User: What surface does this nanobody cover on Rof, a transcriptional antiterminator from sulfur-oxidizing symbionts?

The target is: MSNYKPVSCDLHSQYELYAMHKTPITIQLRGNTAPLEGIIRDIRIMDNAEFLILSGTSDDENFIRLDTIRQVTPTGDADV

The starting nanobody is: QVQLQESGGGLVQAGESLRLSCAASGGTSSIEAMGWFRQAPGKEREFVASILVDTGNSYAMDFVKGRFTISRDNSKNTLYLQMNSLKPEDTAVYYCAASDLGVIGPSRSYYKYWGQGTQVTVSS

Computed backbone of the complex, before any changes:
């Protein structure tokens, strides 16, 4: 039985646009943790769940289950 | 707080197998992911594999090419690395790591807790 609940089509499409344009983004996860930054490489299904593939300052790819994400915004919205 | 203790390292000949264990204790309810890193002499610590605690999804680097299998026993809070067909280039200190983020993959900054390491030496 799958424990994963898919995110909305609008949200999925937004992530795909970020990936296509290589938009630098900041991810806030559910819970009280520090945000993550990088480029979305792809969205992939693994074992009945969807994962966002995030690439940071190296080309390393990390996998984040979509249902653990509170918010994704372009990093440019938070000027350095 | 969360403490990680590796075991199972040792000296073996090329082609042999080892199973590493990592026992997690303390505030383990906050752990969302666990993984293995390794560090050979004179090299940077590199990612081997990691696994999500709640779903068991895992990811491993290509250089282990199905030779290493990561697994976890949720009832014992114990992470394993089964290492088969070991090669001299697998010689390293192997570190257990844990994260409070539901993230698997190679970025060391996502892993908050680290063990002291266990030495694996593979002779030719």
């Amino acid at each position: 039985m799958s424990n994963y609940k898919p995110v909305s089509c609008d949200l999925h499409s937004q992530y795909e646009l970020y990936a296509m344009h290589k938009t630098p983004i900041t991810i806030q996860l559910r819970g009280n943790t520090a945000p993550l930054e990088g480029i979305i490489r792809d969205i992939r299904i693994m074992d009945n769940a969807e994962f966002l593939i995030l690439s940071g300052t190296s080309d390393d790819e990390n996998f984040i289950r979509l249902d653990t994400i509170r918010q994704v915004t372009p990093t440019g919205d938070a000027d350095v | 707080q969360v403490q990680l203790q590796e075991s199972g390292g040792g000296l073996v000949q090329a082609g042999e197998s080892l199973r590493l264990s990592c026992a997690a204790s303390g505030g383990t309810s906050s752990i969302e992911a666990m993984g293995w890193f390794r560090q050979a002499p004179g090299k940077e610590r590199e990612f081997v594999a990691s696994i999500l605690v709640d779903t068991g999804n895992s990811y491993a680097m290509d250089f282990v090419k199905g030779r290493f299998t990561i697994s976890r026993d949720n009832s014992k809070n114990t992470l394993y690395l089964q290492m088969n067909s070991l090669k001299p280039e697998d010689t390293a200190v192997y570190y257990c790591a844990a994260s409070d983020l539901g993230v698997i993959g190679p970025s060391r900054s996502y892993y908050k807790y680290w063990g002291q390491g266990t030495q694996v030496t593979v002779s030719s």

Reply: It covers several strands and adjoining loops. CDR3 lies along target residues Asp60 to Ile64 and reaches Leu29, Thr33 and Leu36, while CDR2 faces the target's Met46, Asp47, Phe51, Phe63 and Arg65. Numbering is sequential along each chain, not by an antibody scheme. All structures and substitution effects here come from computer predictions, not measurements.

User: Could you tell me whether p.Tyr59Phe + p.Tyr110Ser in the nanobody improves affinity?

Reply: No, predicted affinity drops sharply. Binder Tyr59 rests on target Phe63, and Tyr110 on target Leu36 and Asn62; the variant has no reliable placement. Losing a whole ring at 110 seems more disruptive than losing a hydroxyl at 59, but the two are not separated.

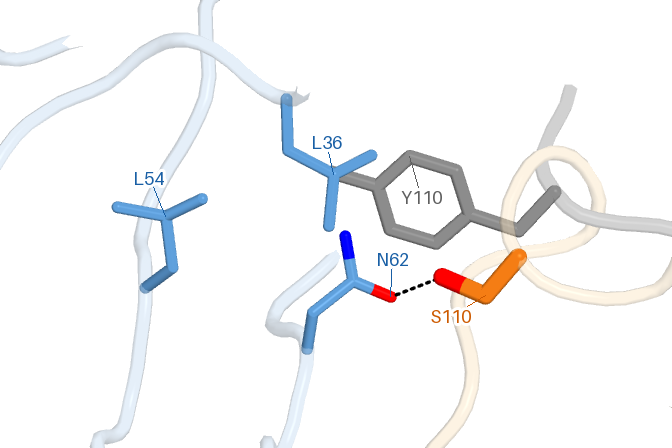
p.Tyr110Ser near Leu36, Leu54 and Asn62, with the old side chain gray, the new one orange and target residues blue. Dashes in these pictures mark polar contacts in a single prediction; the text counts only contacts that most of the models share.

User: Does p.Ile104Pro + p.Pro106Thr strengthen the hold?

Reply: No, modelled binding gets much weaker, and the pose becomes uncertain. Binder Ile104 shares a backbone hydrogen bond with target Phe63, while Pro106 lies against target Asp60 and Glu61. Proline at 104 has no amide hydrogen to donate, which could disrupt that pairing.

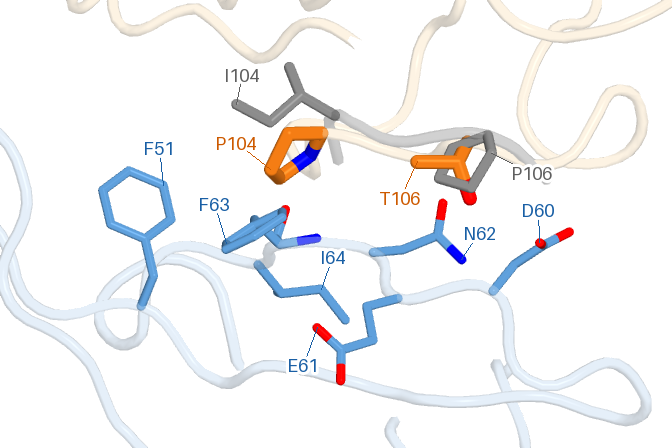
p.Ile104Pro + p.Pro106Thr laid onto the parent's pose, along target Asp60 to Ile64.

User: Does p.Gly105Leu hurt or help?

Reply: It hurts predicted binding badly. Binder Gly105 only grazes target Glu61 and Asn62, yet leucine leaves no dependable complex. The loop may need glycine's small size or its unusual backbone angles.

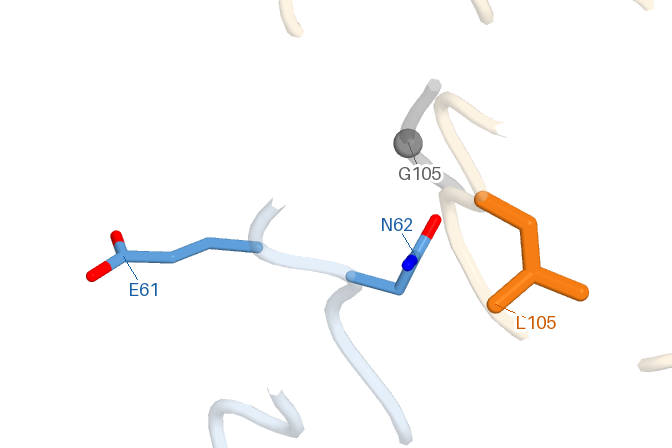
p.Gly105Leu laid onto the parent's pose, beside target Glu61 and Asn62.

User: Does p.Tyr59Leu + p.Gly102Pro bind more tightly or more loosely?

Reply: More tightly, by prediction, so this becomes the parent sequence. Leu59 keeps tyrosine's contact with target Phe63. Where Gly102 merely brushed target Phe63, Ile64 and Arg65, proline settles against target Leu29 and Thr68. It plausibly adds nonpolar contact and stiffens CDR3, though either substitution could contribute.

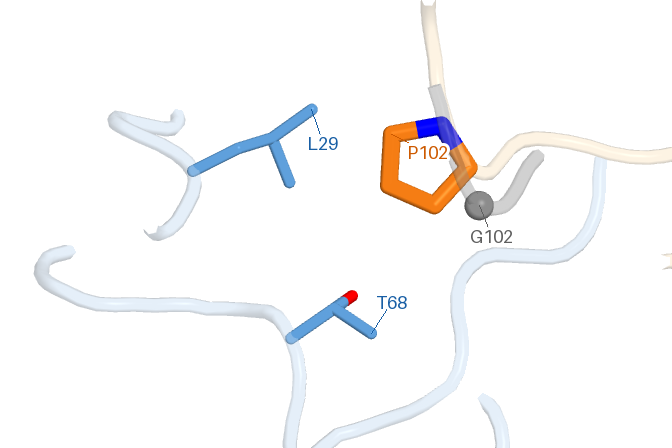
p.Gly102Pro with target Leu29 and Thr68.

User: Does p.Asn57Lys + p.Val103Tyr improve affinity?

Reply: No, computed affinity falls steeply. In the current parent, Asn57 touches target Phe51, and Val103 nestles against target Asn62 and Ile64. Both replacements are longer and might crowd those sites, but the variant's placement is too uncertain to tell.

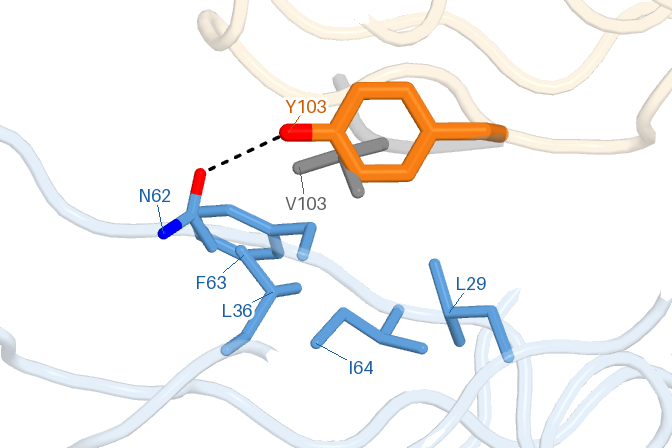
p.Val103Tyr near target Leu36, Asn62 and Ile64.

User: Does p.Ile104Val + p.Gly105Thr strengthen binding?

Reply: No, it is expected to be far weaker, with no trustworthy arrangement. Valine shortens the side chain lying on target Phe63, and threonine adds a branch beside target Glu61 and Asn62. Given the leucine result, I suspect the loss of Gly105.

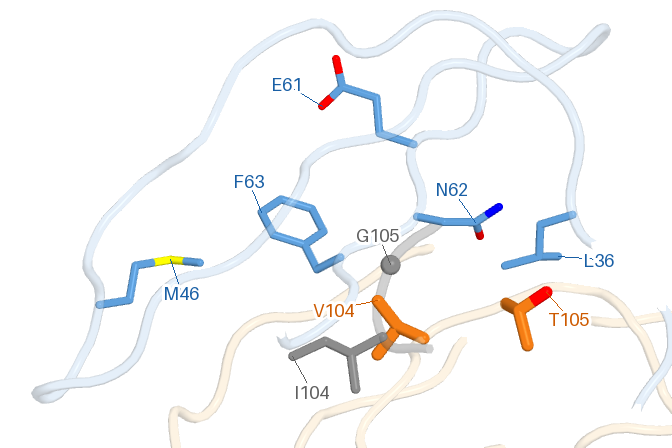
p.Ile104Val + p.Gly105Thr near target Glu61, Asn62 and Phe63.

User: Say whether p.Tyr110Arg hurts or helps.

Reply: It hurts in the prediction. Arginine still reaches target Leu36 and Asn62, but binder Ser107 loses its hydrogen bonds to that asparagine. New contacts, from binder Ser107 to target Asp60 and binder Thr55 to target Ser2, do not compensate. The tyrosine ring may help hold this part of CDR3 in position.

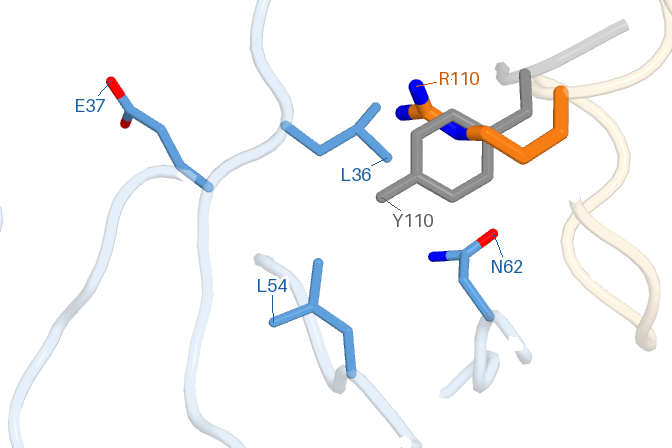
p.Tyr110Arg with target Leu36, Glu37, Leu54 and Asn62.

User: Is p.Asn57Gly + p.Ser107Asn tighter or looser than the parent sequence?

Reply: Much looser, as modelled, and no clear binding mode emerges. Glycine removes the side chain touching target Phe51, while asparagine may not reproduce Ser107's hydrogen bonds to target Asn62. Either could be responsible.

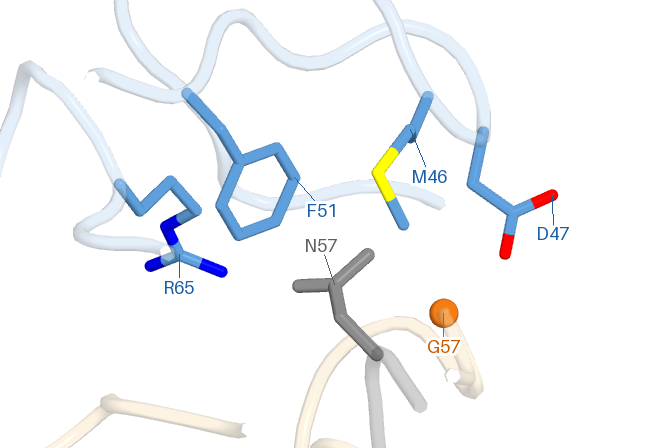
p.Asn57Gly near target Met46, Asp47 and Phe51.

User: Does p.Asn57Thr improve affinity?

Reply: Yes, predicted affinity improves, and the parent sequence takes on Thr57. Asparagine touched only target Phe51; threonine also meets target Met46 and Asp47, hydrogen-bonding to the latter. Its methyl and hydroxyl seem suited to this partly greasy, partly polar patch. Target Arg65 also trades its packing against binder Thr55 for a salt bridge with binder Asp54.

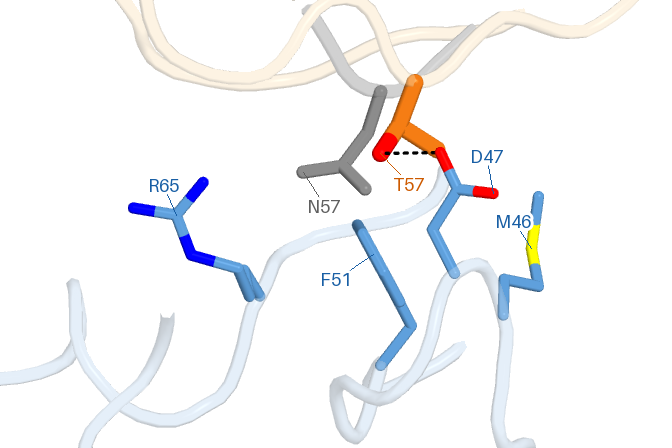
p.Asn57Thr with target Met46, Asp47, Phe51 and Arg65.

User: Does p.Ser58Phe + p.Pro106Lys strengthen the grip?

Reply: No, computed binding weakens greatly. Phe58, like serine, hardly reaches target Met46. Lys106 gives up proline's contact with target Asp60 but forms a salt bridge with Glu61 and backbone hydrogen bonds to Glu61 and Asn62. Binder Ser107 also gains a hydrogen bond to target Asp60. These contacts don't explain the decline; losing proline's rigidity might.

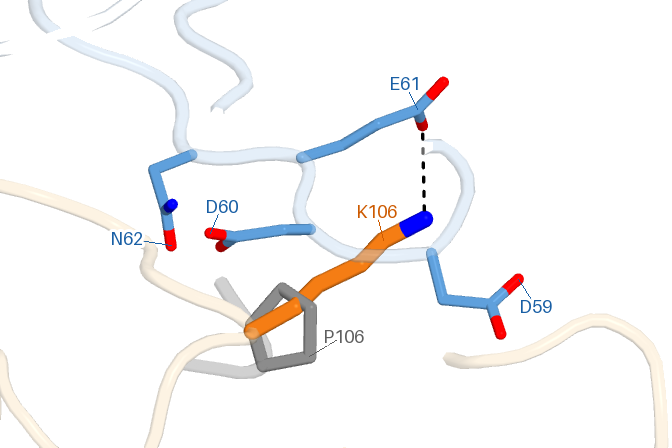
p.Pro106Lys beside target Asp60, Glu61 and Asn62.

User: Does p.Gly105His hurt or help?

Reply: It severely hurts modelled binding, leaving the nanobody without a convincing position. Polar histidine fares like nonpolar leucine, suggesting that the trouble beside target Glu61 and Asn62 is room or backbone shape.

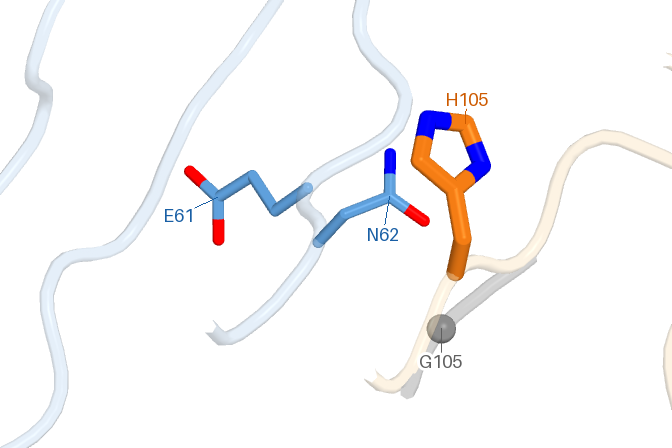
p.Gly105His laid onto the parent's pose, next to target Glu61 and Asn62.

User: Does p.Leu52Thr bind more tightly or more loosely?

Reply: More loosely, the prediction says. Binder Leu52 leans on target Phe51, whereas threonine makes no consistent target contact. It is probably too short and polar to cover that aromatic ring.

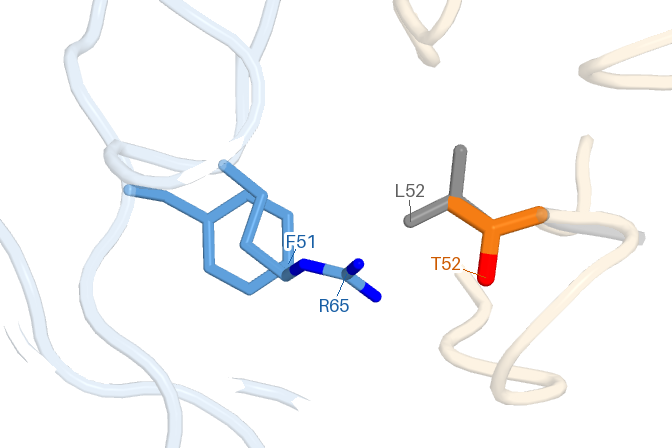
p.Leu52Thr near target Phe51 and Arg65.

User: Can you tell me whether p.Leu101Ile + p.Ser107Arg improves affinity?

Reply: Yes, computed affinity rises, and both join the parent sequence. Ile101 keeps leucine's contacts with target Leu29 and Thr33 and adds Leu36, although binder Pro102 leaves Leu29. Arg107 loses serine's side-chain hydrogen bond to target Asn62, keeps the backbone one, and forms a salt bridge with target Asp60. Wider nonpolar contact and charge pairing could both contribute.

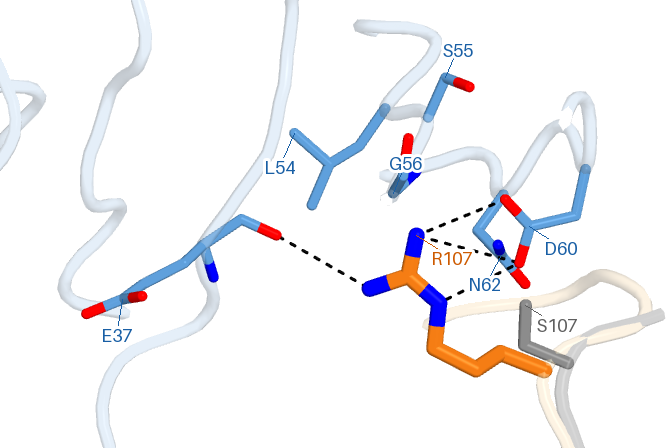
p.Ser107Arg near target Glu37, Asp60 and Asn62.

User: Does p.Val103Phe + p.Pro106Ala strengthen binding?

Reply: No, predicted binding is much weaker. Phe103 keeps valine's contact with target Asn62 but loses Ile64. Ala106 makes a backbone hydrogen bond to target Asn62 but abandons proline's packing against Asp60 and Glu61. Both sites lose packing, so the cause is ambiguous.

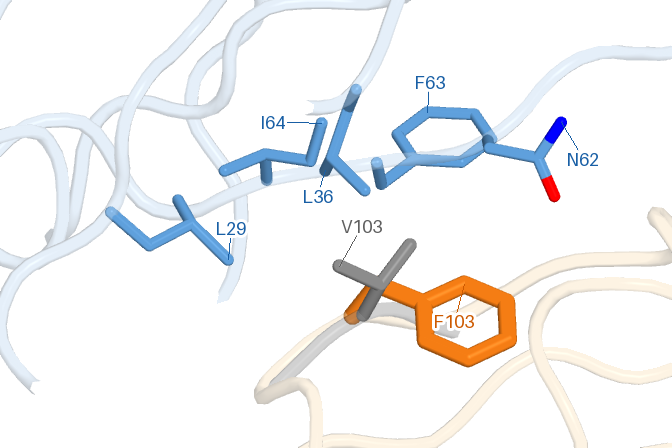
p.Val103Phe near target Leu36, Asn62 and Ile64.

User: Say whether p.Pro102Phe + p.Gly105Leu hurts or helps.

Reply: It is expected to hurt heavily, and no credible pose results. Phenylalanine replaces the proline resting on target Thr68, but leucine at 105 was already very damaging alone in the starting design, so this says little about position 102.

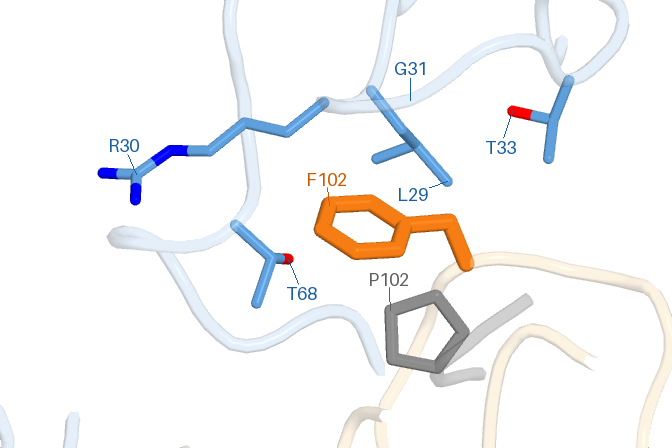
p.Pro102Phe near target Leu29, Thr33 and Thr68.

User: Is p.Val103Phe + p.Ile104Met tighter or looser?

Reply: Neither; it is predicted to bind about as well, and the parent sequence stays. Phe103 again loses target Ile64, and binder Pro106 slips off target Glu61. Met104 preserves isoleucine's packing and backbone bond with target Phe63 while extending to Met46 and Phe51. That reach may offset the losses, or Phe103 may cost little, which would implicate Ala106 earlier.

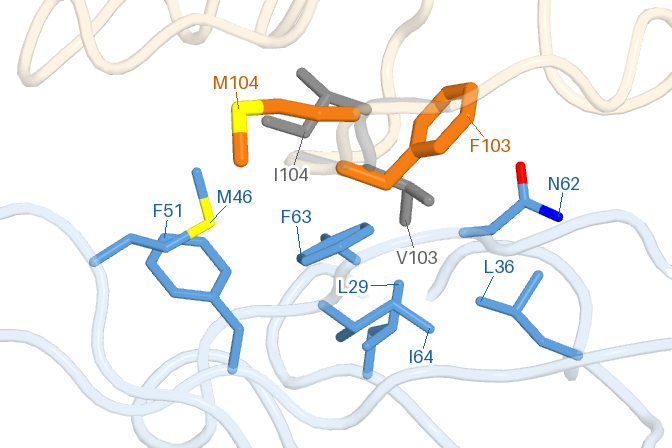
p.Val103Phe + p.Ile104Met with target Met46, Phe51, Asn62, Phe63 and Ile64.

User: Does p.Asp100Ser + p.Pro106Leu improve affinity?

Reply: No, modelled affinity drops a long way. Binder position 100 only skims target Thr33 either way. Leu106 stays against target Asp60 and swaps packing on Glu61 for backbone hydrogen bonds to Glu61 and Asn62. Again, extra bonds accompany a poor result, hinting that proline's ring shapes the loop, though Ser100 may also matter.

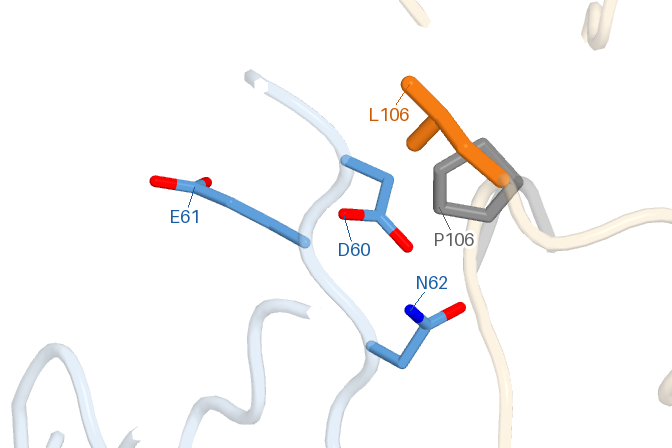
p.Pro106Leu beside target Asp60, Glu61 and Asn62.

User: Does p.Thr55Asp + p.Pro102Ser strengthen the hold?

Reply: No, computed binding gets weaker. Asp55 forms a salt bridge with target Arg65, which threonine scarcely touched, and Ser102 still meets target Thr68. However, binder Thr57 loses its packing against target Asp47. Serine may loosen CDR3, and a second acid beside binder Asp54 may add little.

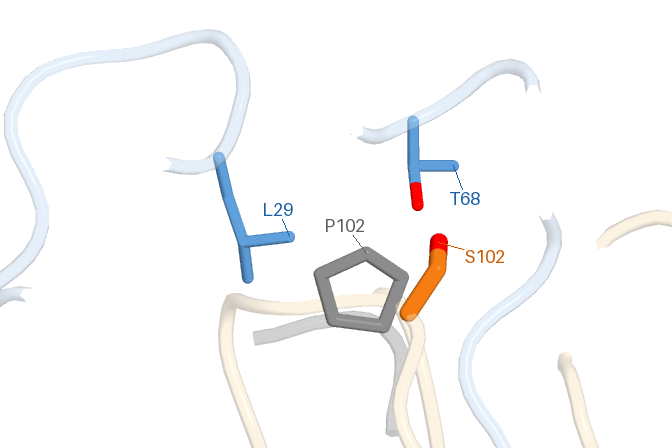
p.Pro102Ser with target Leu29 and Thr68.

User: Which design comes out best overall, and what does this target want?

Reply: The best carries p.Asn57Thr + p.Tyr59Leu + p.Leu101Ile + p.Gly102Pro + p.Ser107Arg. It is predicted to bind far better than the starting nanobody, with a confidently modelled interface.

Its sequence is: QVQLQESGGGLVQAGESLRLSCAASGGTSSIEAMGWFRQAPGKEREFVASILVDTGTSLAMDFVKGRFTISRDNSKNTLYLQMNSLKPEDTAVYYCAASDIPVIGPRRSYYKYWGQGTQVTVSS

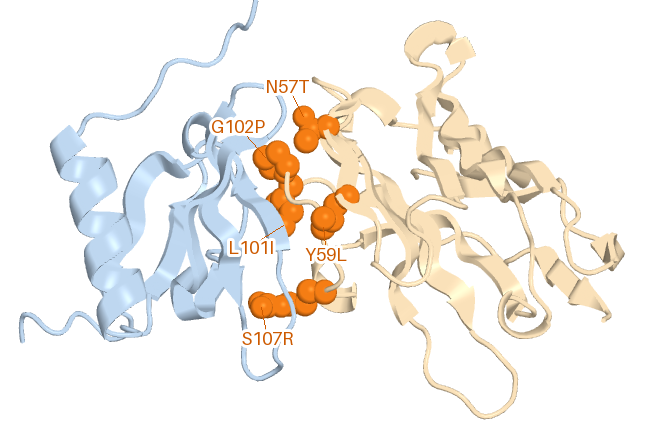
The whole final complex, with the target pale blue, the binder pale orange and side chains that differ from the start as orange spheres.

The predictions favor a CDR3 whose backbone pairs with target Phe63 through a hydrophobic residue at 104, isoleucine or possibly methionine. Around it, Ile101 covers target Leu29, Thr33 and Leu36, Pro102 meets Thr68, and Val103 fits against Asn62 and Ile64. They favor keeping Gly105 and Pro106 along the target's acidic loop, with Arg107 reaching Asp60 and the Tyr110 ring over Leu36 and Asn62.

In CDR2, they favor leucines at 52 and 59 against target Phe51 and Phe63, a small threonine at 57 bonding to Asp47, and Asp54 opposite Arg65.

Above all, the predictions argue against a side chain at 105, and also against threonine at 52 or arginine at 110. Replacing Pro106 looks risky, though it is only ever changed alongside another residue. An added salt bridge or hydrogen bond does not ensure better predicted binding, so preserving loop shape and nonpolar packing appears to come first.